Student: Which surface of the target does the binder cover? The target is an adhesin-like protein from Methanobrevibacter, and the binder is a nanobody. Residues are numbered straight along each chain.
Target sequence: MKYMDGSNFTAQTLDSQGKALANQTVSFNVNGVFYHRITNEDGIASLRIRLMAGEYIITSYWNNFQTGNTIKISP
Starting nanobody: QVQLQESGGGLVQAGGSLRLSCAASGRTLSILAMGWFRQAPGKEREFVAAILWHAPYTKYVDSVKGRFTISRDNSKNTVYLEMNSLKPEDTAVYYCGASTREEMRLGRQGDYDYWGQGTQVTVSS

The two are predicted to dock like this:
Amino acid sequence: MKYMDGSNFTAQTLDSQGKALANQTVSFNVNGVFYHRITNEDGIASLRIRLMAGEYIITSYWNNFQTGNTIKISP
Amino acid sequence: QVQLQESGGGLVQAGGSLRLSCAASGRTLSILAMGWFRQAPGKEREFVAAILWHAPYTKYVDSVKGRFTISRDNSKNTVYLEMNSLKPEDTAVYYCGASTREEMRLGRQGDYDYWGQGTQVTVSS
């Protein structure tokens, strides 16, 4: 955990030429709860959430792509 | 603001197959997930399957895994449930739900804002 009492997760959506895609829906799965966010003009969707201590798998989904990270939140 | 219409229910023998469809109309751009729930007589409505509207992530109740497949066609605003190897215990009214919530669990019926009127599936032994 790299922040104060909140976690900030980002995903960037790009086209095949590497150009940022705005107005794309990215879905973040945090231990079974989905948070839907829209990309800005830089193609970035952001999720800031407060998590209790524990281990979490956070996966972002867009189109046919997904990314996943295991994070650990200390007491 | 979103209207849902199920179709494809009917009577089928055990071991058979059916395909359910659910067409969405109205403010469909706000849909973020769609799902299928079912209710047998005397029971509470239970989760069957759900799919994210903008990614291919799916979720199923354990009792239907390997037998049912949820899919979607965004160009037709339609979600499908392919039901194979049907059993008498699959008999229920099947409801289509749509969620427009920015925060939700796919298997939680209370997180779905819009519902169809249901389609009956009856599996005879």
């Amino acid at each position: 955990m790299k922040y104060m009492d909140g976690s900030n997760f980002t995903a960037q959506t790009l086209d095949s030429q590497g150009k940022a895609l705005a107005n794309q829906t990215v879905s973040f799965n945090v231990n079974g709860v989905f948070y839907h966010r829209i990309t800005n003009e830089d193609g970035i969707a952001s999720l800031r959430i407060r998590l209790m201590a524990g281990e979490y798998i956070i996966t972002s989904y867009w189109n046919n792509f997904q990314t996943g990270n295991t994070i650990k939140i200390s007491p | 603001q979103v209207q849902l219409q199920e179709s494809g229910g009917g009577l089928v023998q055990a071991g058979g197959s059916l395909r359910l469809s659910c067409a969405a109309s109205g403010r469909t751009l706000s849909i973020l997930a769609m799902g299928w729930f079912r209710q047998a007589p005397g029971k509470e409505r239970e989760f069957v399957a759900a799919i994210l509207w903008h990614a291919p992530y799916t979720k199923y109740v354990d009792s239907v895994k390997g037998r049912f497949t949820i899919s979607r066609d965004n160009s037709k605003n339609t979600v499908y449930l392919e039901m194979n190897s049907l059993k008498p215990e699959d008999t229920a009214v099947y409801y289509c739900g749509a969620s427009t919530r920015e925060e939700m669990r796919l298997g939680r019926q209370g997180d779905y804002d819009y519902w169809g009127q249901g389609t009956q599936v009856t599996v005879s032994s």

Tutor: It covers a strand-rich face. Target residues Val33 to Ile38 form a central strand, flanked by Thr25, Ser27 and Asn29 and by Tyr61 and Trp62, with loop residues Asn31, Gly32, Asn63 and Asn64 at the edges. The nanobody meets it with all three binding loops, CDR1, CDR2 and CDR3. Everything we discuss, structures and outcomes alike, is computed from predicted models of the interface, not measured. The parent sequence is the best design so far, beginning with the starting nanobody.

Student: Any binding benefit from isoleucine in place of Leu32 (CDR1), tryptophan in place of Leu52 (CDR2) and isoleucine in place of Leu106 (CDR3), made together?

Tutor: None; it's a large predicted liability, so the parent sequence stands. In the parent, binder Leu32 touches target His36, Leu52 sits against Phe34 and Tyr61, and Leu106 also meets Phe34. The variant has no reliable placement for any of the three. Tryptophan's bulk may crowd the site, but the edits aren't separated.

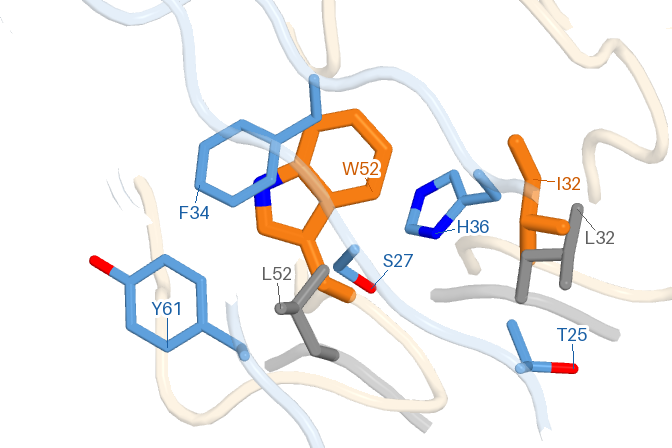
Tryptophan in place of Leu52 and isoleucine in place of Leu32, near target Phe34, His36 and Tyr61, with old side chains gray, new ones orange and target residues blue. Dashes in these pictures mark polar contacts in a single prediction; the text counts only contacts that most of the models share.

Student: Describe the binding consequence of arginine in place of Ala55, in CDR2.

Tutor: Decline, and a large one by prediction. Ala55 is a small residue resting against target Tyr61 and Trp62, and the model can't place its replacement dependably. A likely reason is size: arginine is long and charged where a tiny side chain fits against two aromatic rings. The parent sequence keeps Ala55.

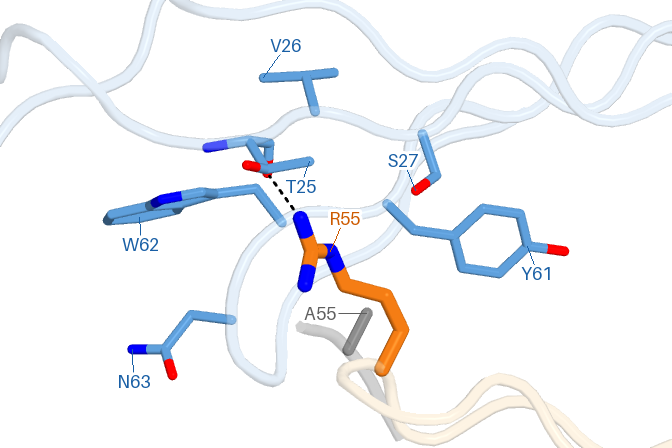
Arginine in place of Ala55, near target Tyr61, Trp62 and Asn63.

Student: Is phenylalanine in place of Glu102, in CDR3, expected to keep, gain or lose binding?

Tutor: It's predicted to gain binding, so Phe102 joins the parent sequence. Glu102 pairs with target His36 backbone to backbone. Phe102 keeps that hydrogen bond and adds side-chain contact with His36, while neighboring Glu103 gives up its contact with Val33. The gain plausibly comes from an aromatic ring suiting His36 better than an acid does.

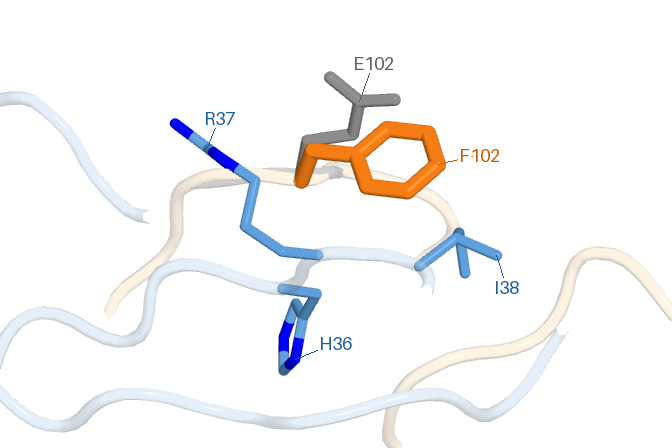
Phenylalanine in place of Glu102, near target His36, Arg37 and Ile38.

Student: Gain, loss or no change from leucine in place of Met104, also in CDR3?

Tutor: Loss, predicted to be large. Met104 forms a backbone-to-backbone hydrogen bond with target Phe34, and the variant offers no trustworthy position for Leu104. Both side chains are greasy and similar in size, so simple chemistry doesn't explain the drop. Met104 stays.

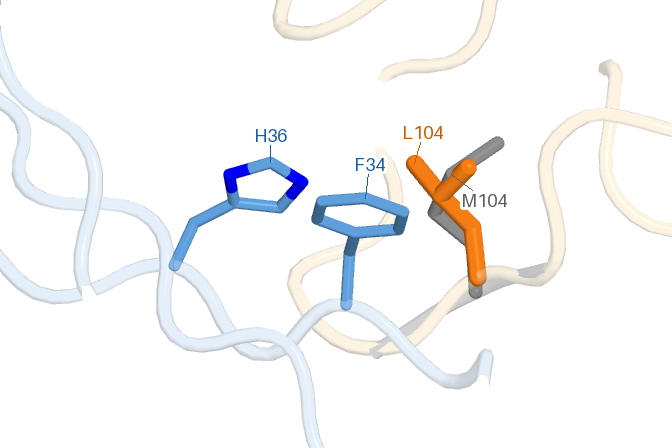
Leucine in place of Met104, near target Phe34 and His36.

Student: Quick sanity check on lysine in place of Tyr57 (CDR2), leucine in place of Glu103 and isoleucine in place of Arg105 (both CDR3): gain, loss or wash?

Tutor: Loss, again a large one in the predictions. The parent's Tyr57 lies against target Phe34 and Tyr61, Glu103 against Tyr35, and Arg105 against Val33. None of the replacements settles into a dependable position. Lysine gives up an aromatic ring beside two others, a plausible contributor, though the three edits can't be told apart. The parent sequence is unchanged.

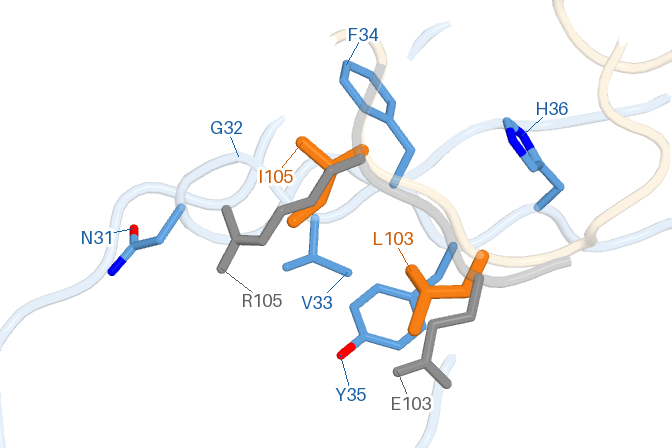
Leucine in place of Glu103 and isoleucine in place of Arg105, laid onto the earlier design's pose, near target Gly32, Val33 and Tyr35.

Student: Any binding benefit from phenylalanine in place of Arg105 alone?

Tutor: None; it's a predicted liability. Phe105 still touches Val33 on the target and reaches Gly32 as well, so lost contact isn't the explanation. Perhaps arginine's charge and polarity matter near this loop. Arg105 remains in the parent sequence.

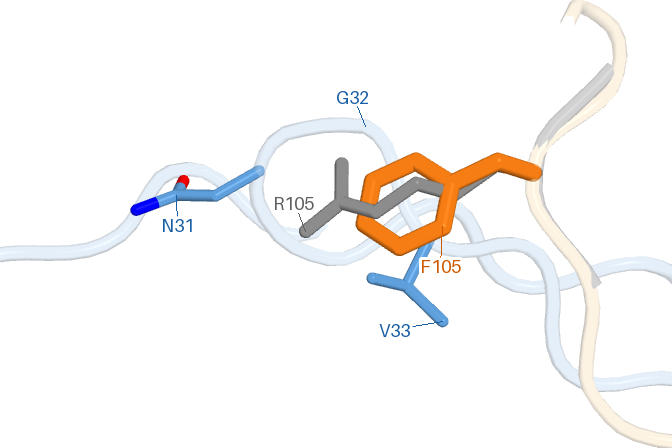
Phenylalanine in place of Arg105, near target Asn31, Gly32 and Val33.

Student: And phenylalanine in place of Leu32, in CDR1? A verdict on its binding consequence.

Tutor: Improvement, as predicted, and the parent sequence now carries Phe32 as well as Phe102. Leu32 contacts only His36 on the target; Phe32 keeps that and adds Thr25. The larger aromatic side chain probably helps by covering more of the surface.

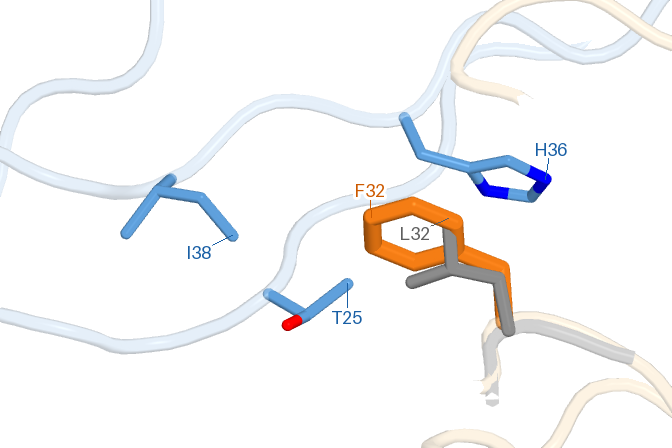
Phenylalanine in place of Leu32, near target Thr25, His36 and Ile38.

Student: Take arginine in place of Phe32, methionine in place of Tyr57 and phenylalanine in place of Leu106 together. Is the variant expected to keep, gain or lose binding?

Tutor: It's likely to lose binding, by a large predicted margin. Arg32 keeps the His36 contact but drops Thr25. Met57 still meets Phe34 and Tyr61, Phe106 still meets Phe34, and binder Leu52 even picks up Ser27. Swapping an aromatic ring for a charge at position 32 may hurt, but no edit is isolated. The parent sequence stays put.

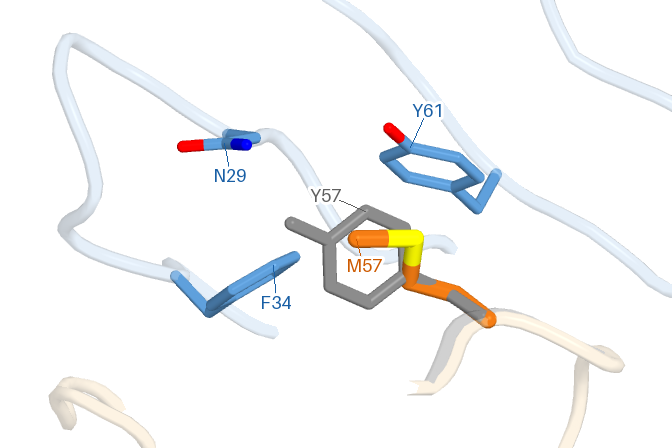
Methionine in place of Tyr57, near target Asn29, Phe34 and Tyr61.

Student: Gain, loss or no change from leucine in place of Phe32, tyrosine in place of His54 (CDR2) and leucine in place of Phe102?

Tutor: Loss, by prediction. Leu32 gives up Thr25 again, undoing an edit that is a predicted gain by itself. Tyr54 retains His54's contact with Thr25 and its backbone pairing with Asn63, and Leu102 retains the backbone pairing with His36. A new hydrogen bond from the Arg105 side chain to the backbone of target Asn31 doesn't rescue the variant. Losing aromatic surface is a reasonable suspect, but the shares of the three edits are unknown. The parent sequence holds.

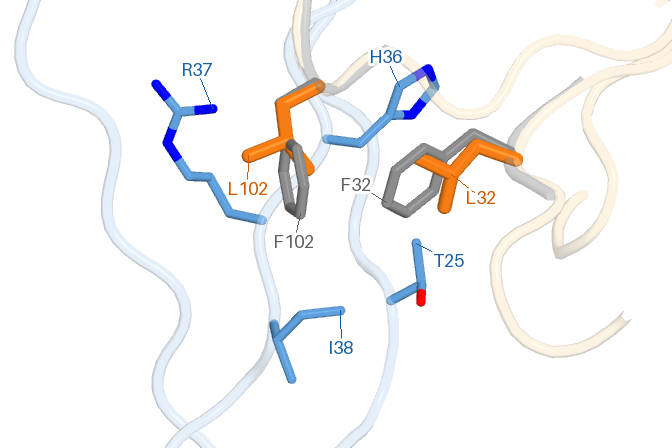
Leucine in place of Phe102 and leucine in place of Phe32, near target Thr25, His36 and Arg37.

Student: Back to Met104, this time with isoleucine in its place. Gain, loss or wash?

Tutor: Loss, and a large one in the model. Ile104 preserves the backbone hydrogen bond with Phe34 and even adds contact with His36. The contacts therefore don't explain the result. Met104 stays in the parent sequence.

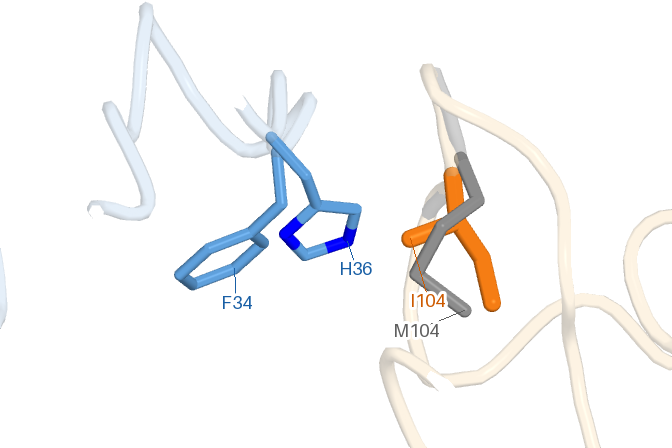
Isoleucine in place of Met104, near target Phe34 and His36.

Student: Any binding benefit from serine in place of Leu29, in CDR1?

Tutor: No benefit and no harm, according to the predictions. Neither Leu29 nor Ser29 has a steady contact with the target, which fits the flat result. The edit isn't carried forward.

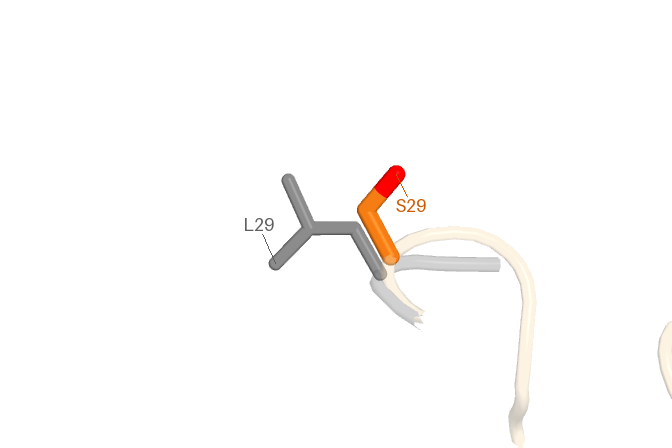
Serine in place of Leu29, with no target residue close enough to be drawn.

Student: What's the consequence of leucine in place of Pro56 (CDR2), tyrosine in place of Phe102 and asparagine in place of Met104, combined?

Tutor: Decline, predicted to be large. Pro56 touches target Asn64, while Phe102 and Met104 hold their backbone pairings with His36 and Phe34. All three replacements lack a reliable placement. Asparagine trades a greasy side chain for a polar one, a possible factor, but the blame can't be divided. The parent sequence is retained.

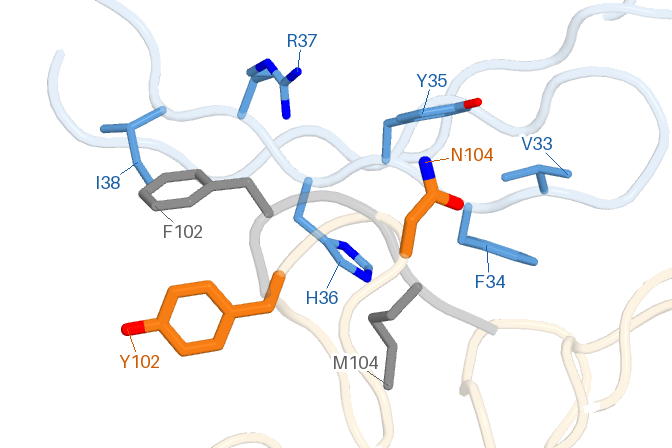
Tyrosine in place of Phe102 and asparagine in place of Met104, near target Phe34, His36 and Arg37.

Student: Now serine in place of Leu29, leucine in place of Phe32 and arginine in place of Phe102. Should we expect binding to be kept, gained or lost?

Tutor: Lost, the predictions suggest. Ser29 is neutral alone, and Leu32 again forfeits Thr25. Arg102 keeps the backbone bond with His36 but lies against target Arg37, where like charges probably repel. How much each of positions 32 and 102 contributes is unresolved. The parent sequence keeps both phenylalanines.

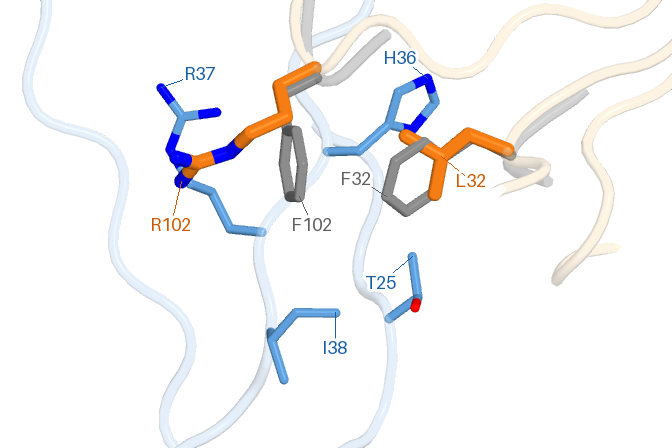
Arginine in place of Phe102 and leucine in place of Phe32, near target Thr25, His36 and Arg37.

Student: Gain, loss or no change from valine in place of Thr100, in CDR3?

Tutor: No change, as predicted. Position 100 has no steady target contact before or after. The backbone of Phe102 gains a hydrogen bond to Arg37, yet that brings no visible advantage. Thr100 stays.

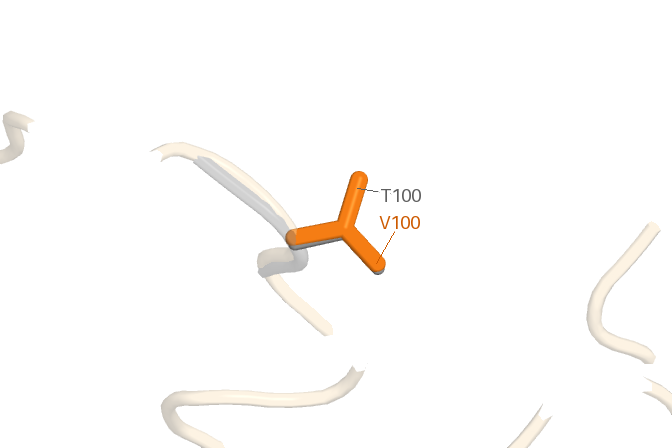
Valine in place of Thr100, with no target residue close enough to be drawn.

Student: What about glutamate in place of Phe102, returning to the starting residue: gain, loss or wash?

Tutor: Loss, in the predictions. The backbone pairing with His36 survives, so the difference probably lies in the side chain, with the aromatic ring suiting this spot better than an acid. Phe102 remains in the parent sequence.

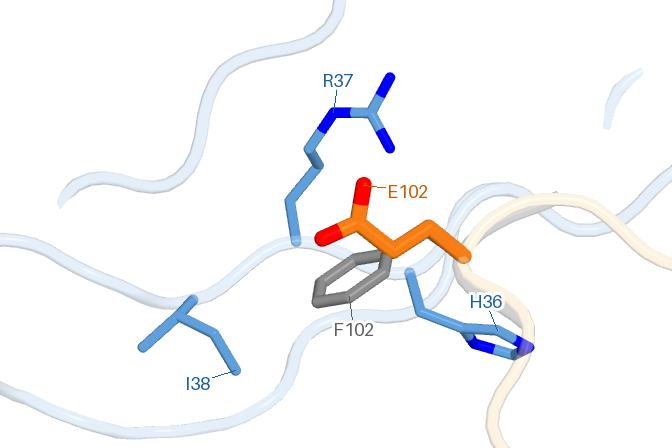
Glutamate in place of Phe102, near target His36, Arg37 and Ile38.

Student: Any binding benefit from serine in place of Leu29, alanine in place of Pro56 and leucine in place of Gln109 (CDR3) together?

Tutor: Yes, a predicted benefit, and all three edits enter the parent sequence. Ala56 keeps Pro56's contact with Asn64 and adds a backbone-to-backbone hydrogen bond with Asn63. Losing proline's rigid ring may allow that pairing. Positions 29 and 109 have no steady target contact, and Ser29 is neutral alone, but alanine and Leu109 are never tested apart.

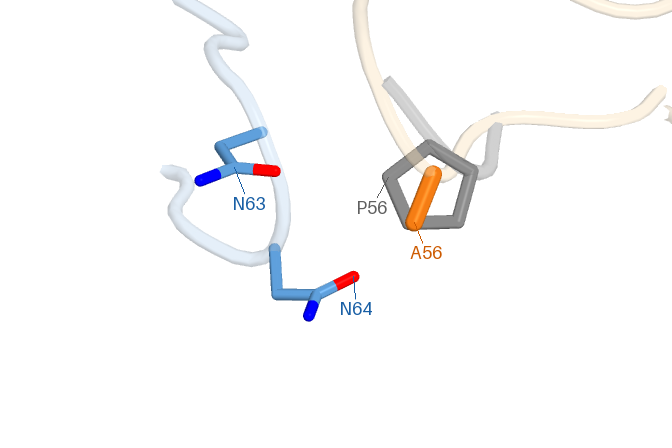
Alanine in place of Pro56, near target Asn63 and Asn64.

Student: So which design is best overall?

Tutor: This last one, with Ser29, Phe32, Ala56, Phe102 and Leu109. It's predicted to be far better than the start, though its modelled interface earns only moderate confidence.
Final nanobody: QVQLQESGGGLVQAGGSLRLSCAASGRTSSIFAMGWFRQAPGKEREFVAAILWHAAYTKYVDSVKGRFTISRDNSKNTVYLEMNSLKPEDTAVYYCGASTRFEMRLGRLGDYDYWGQGTQVTVSS

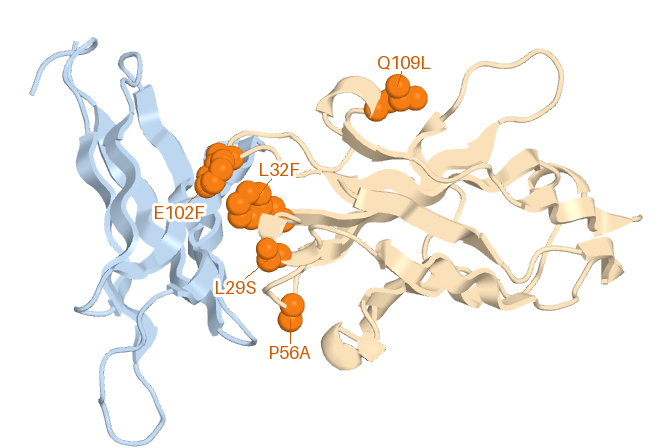
The whole final complex, with the target pale blue, the binder pale orange and the side chains that differ from the start shown as orange spheres.

Student: What does this target want from a binder?

Tutor: The predictions favor aromatic side chains at binder positions 32 and 102, beside target His36. Phe32 also reaches Thr25, and glutamate at 102 is predicted to be worse. Avoid arginine at 102, close to target Arg37, though that warning comes from a combined variant.

Keep Met104: leucine and isoleucine each bring a large predicted loss, even where the backbone bond to Phe34 survives. Keep Arg105 rather than phenylalanine, and a small residue at 55, where arginine fares badly against Tyr61 and Trp62.

At 56, alanine looks promising beside Asn63 and Asn64, with its share of the gain unproven. Leu52, Tyr57 and Leu106 supply greasy or aromatic contact around Phe34, and every variant that changes them is predicted to lose, but always alongside other edits. His54 and Glu103 are likewise best left alone until tested singly. Positions 29 and 100 look tolerant. Above all, an extra contact is no guarantee of a better predicted binder.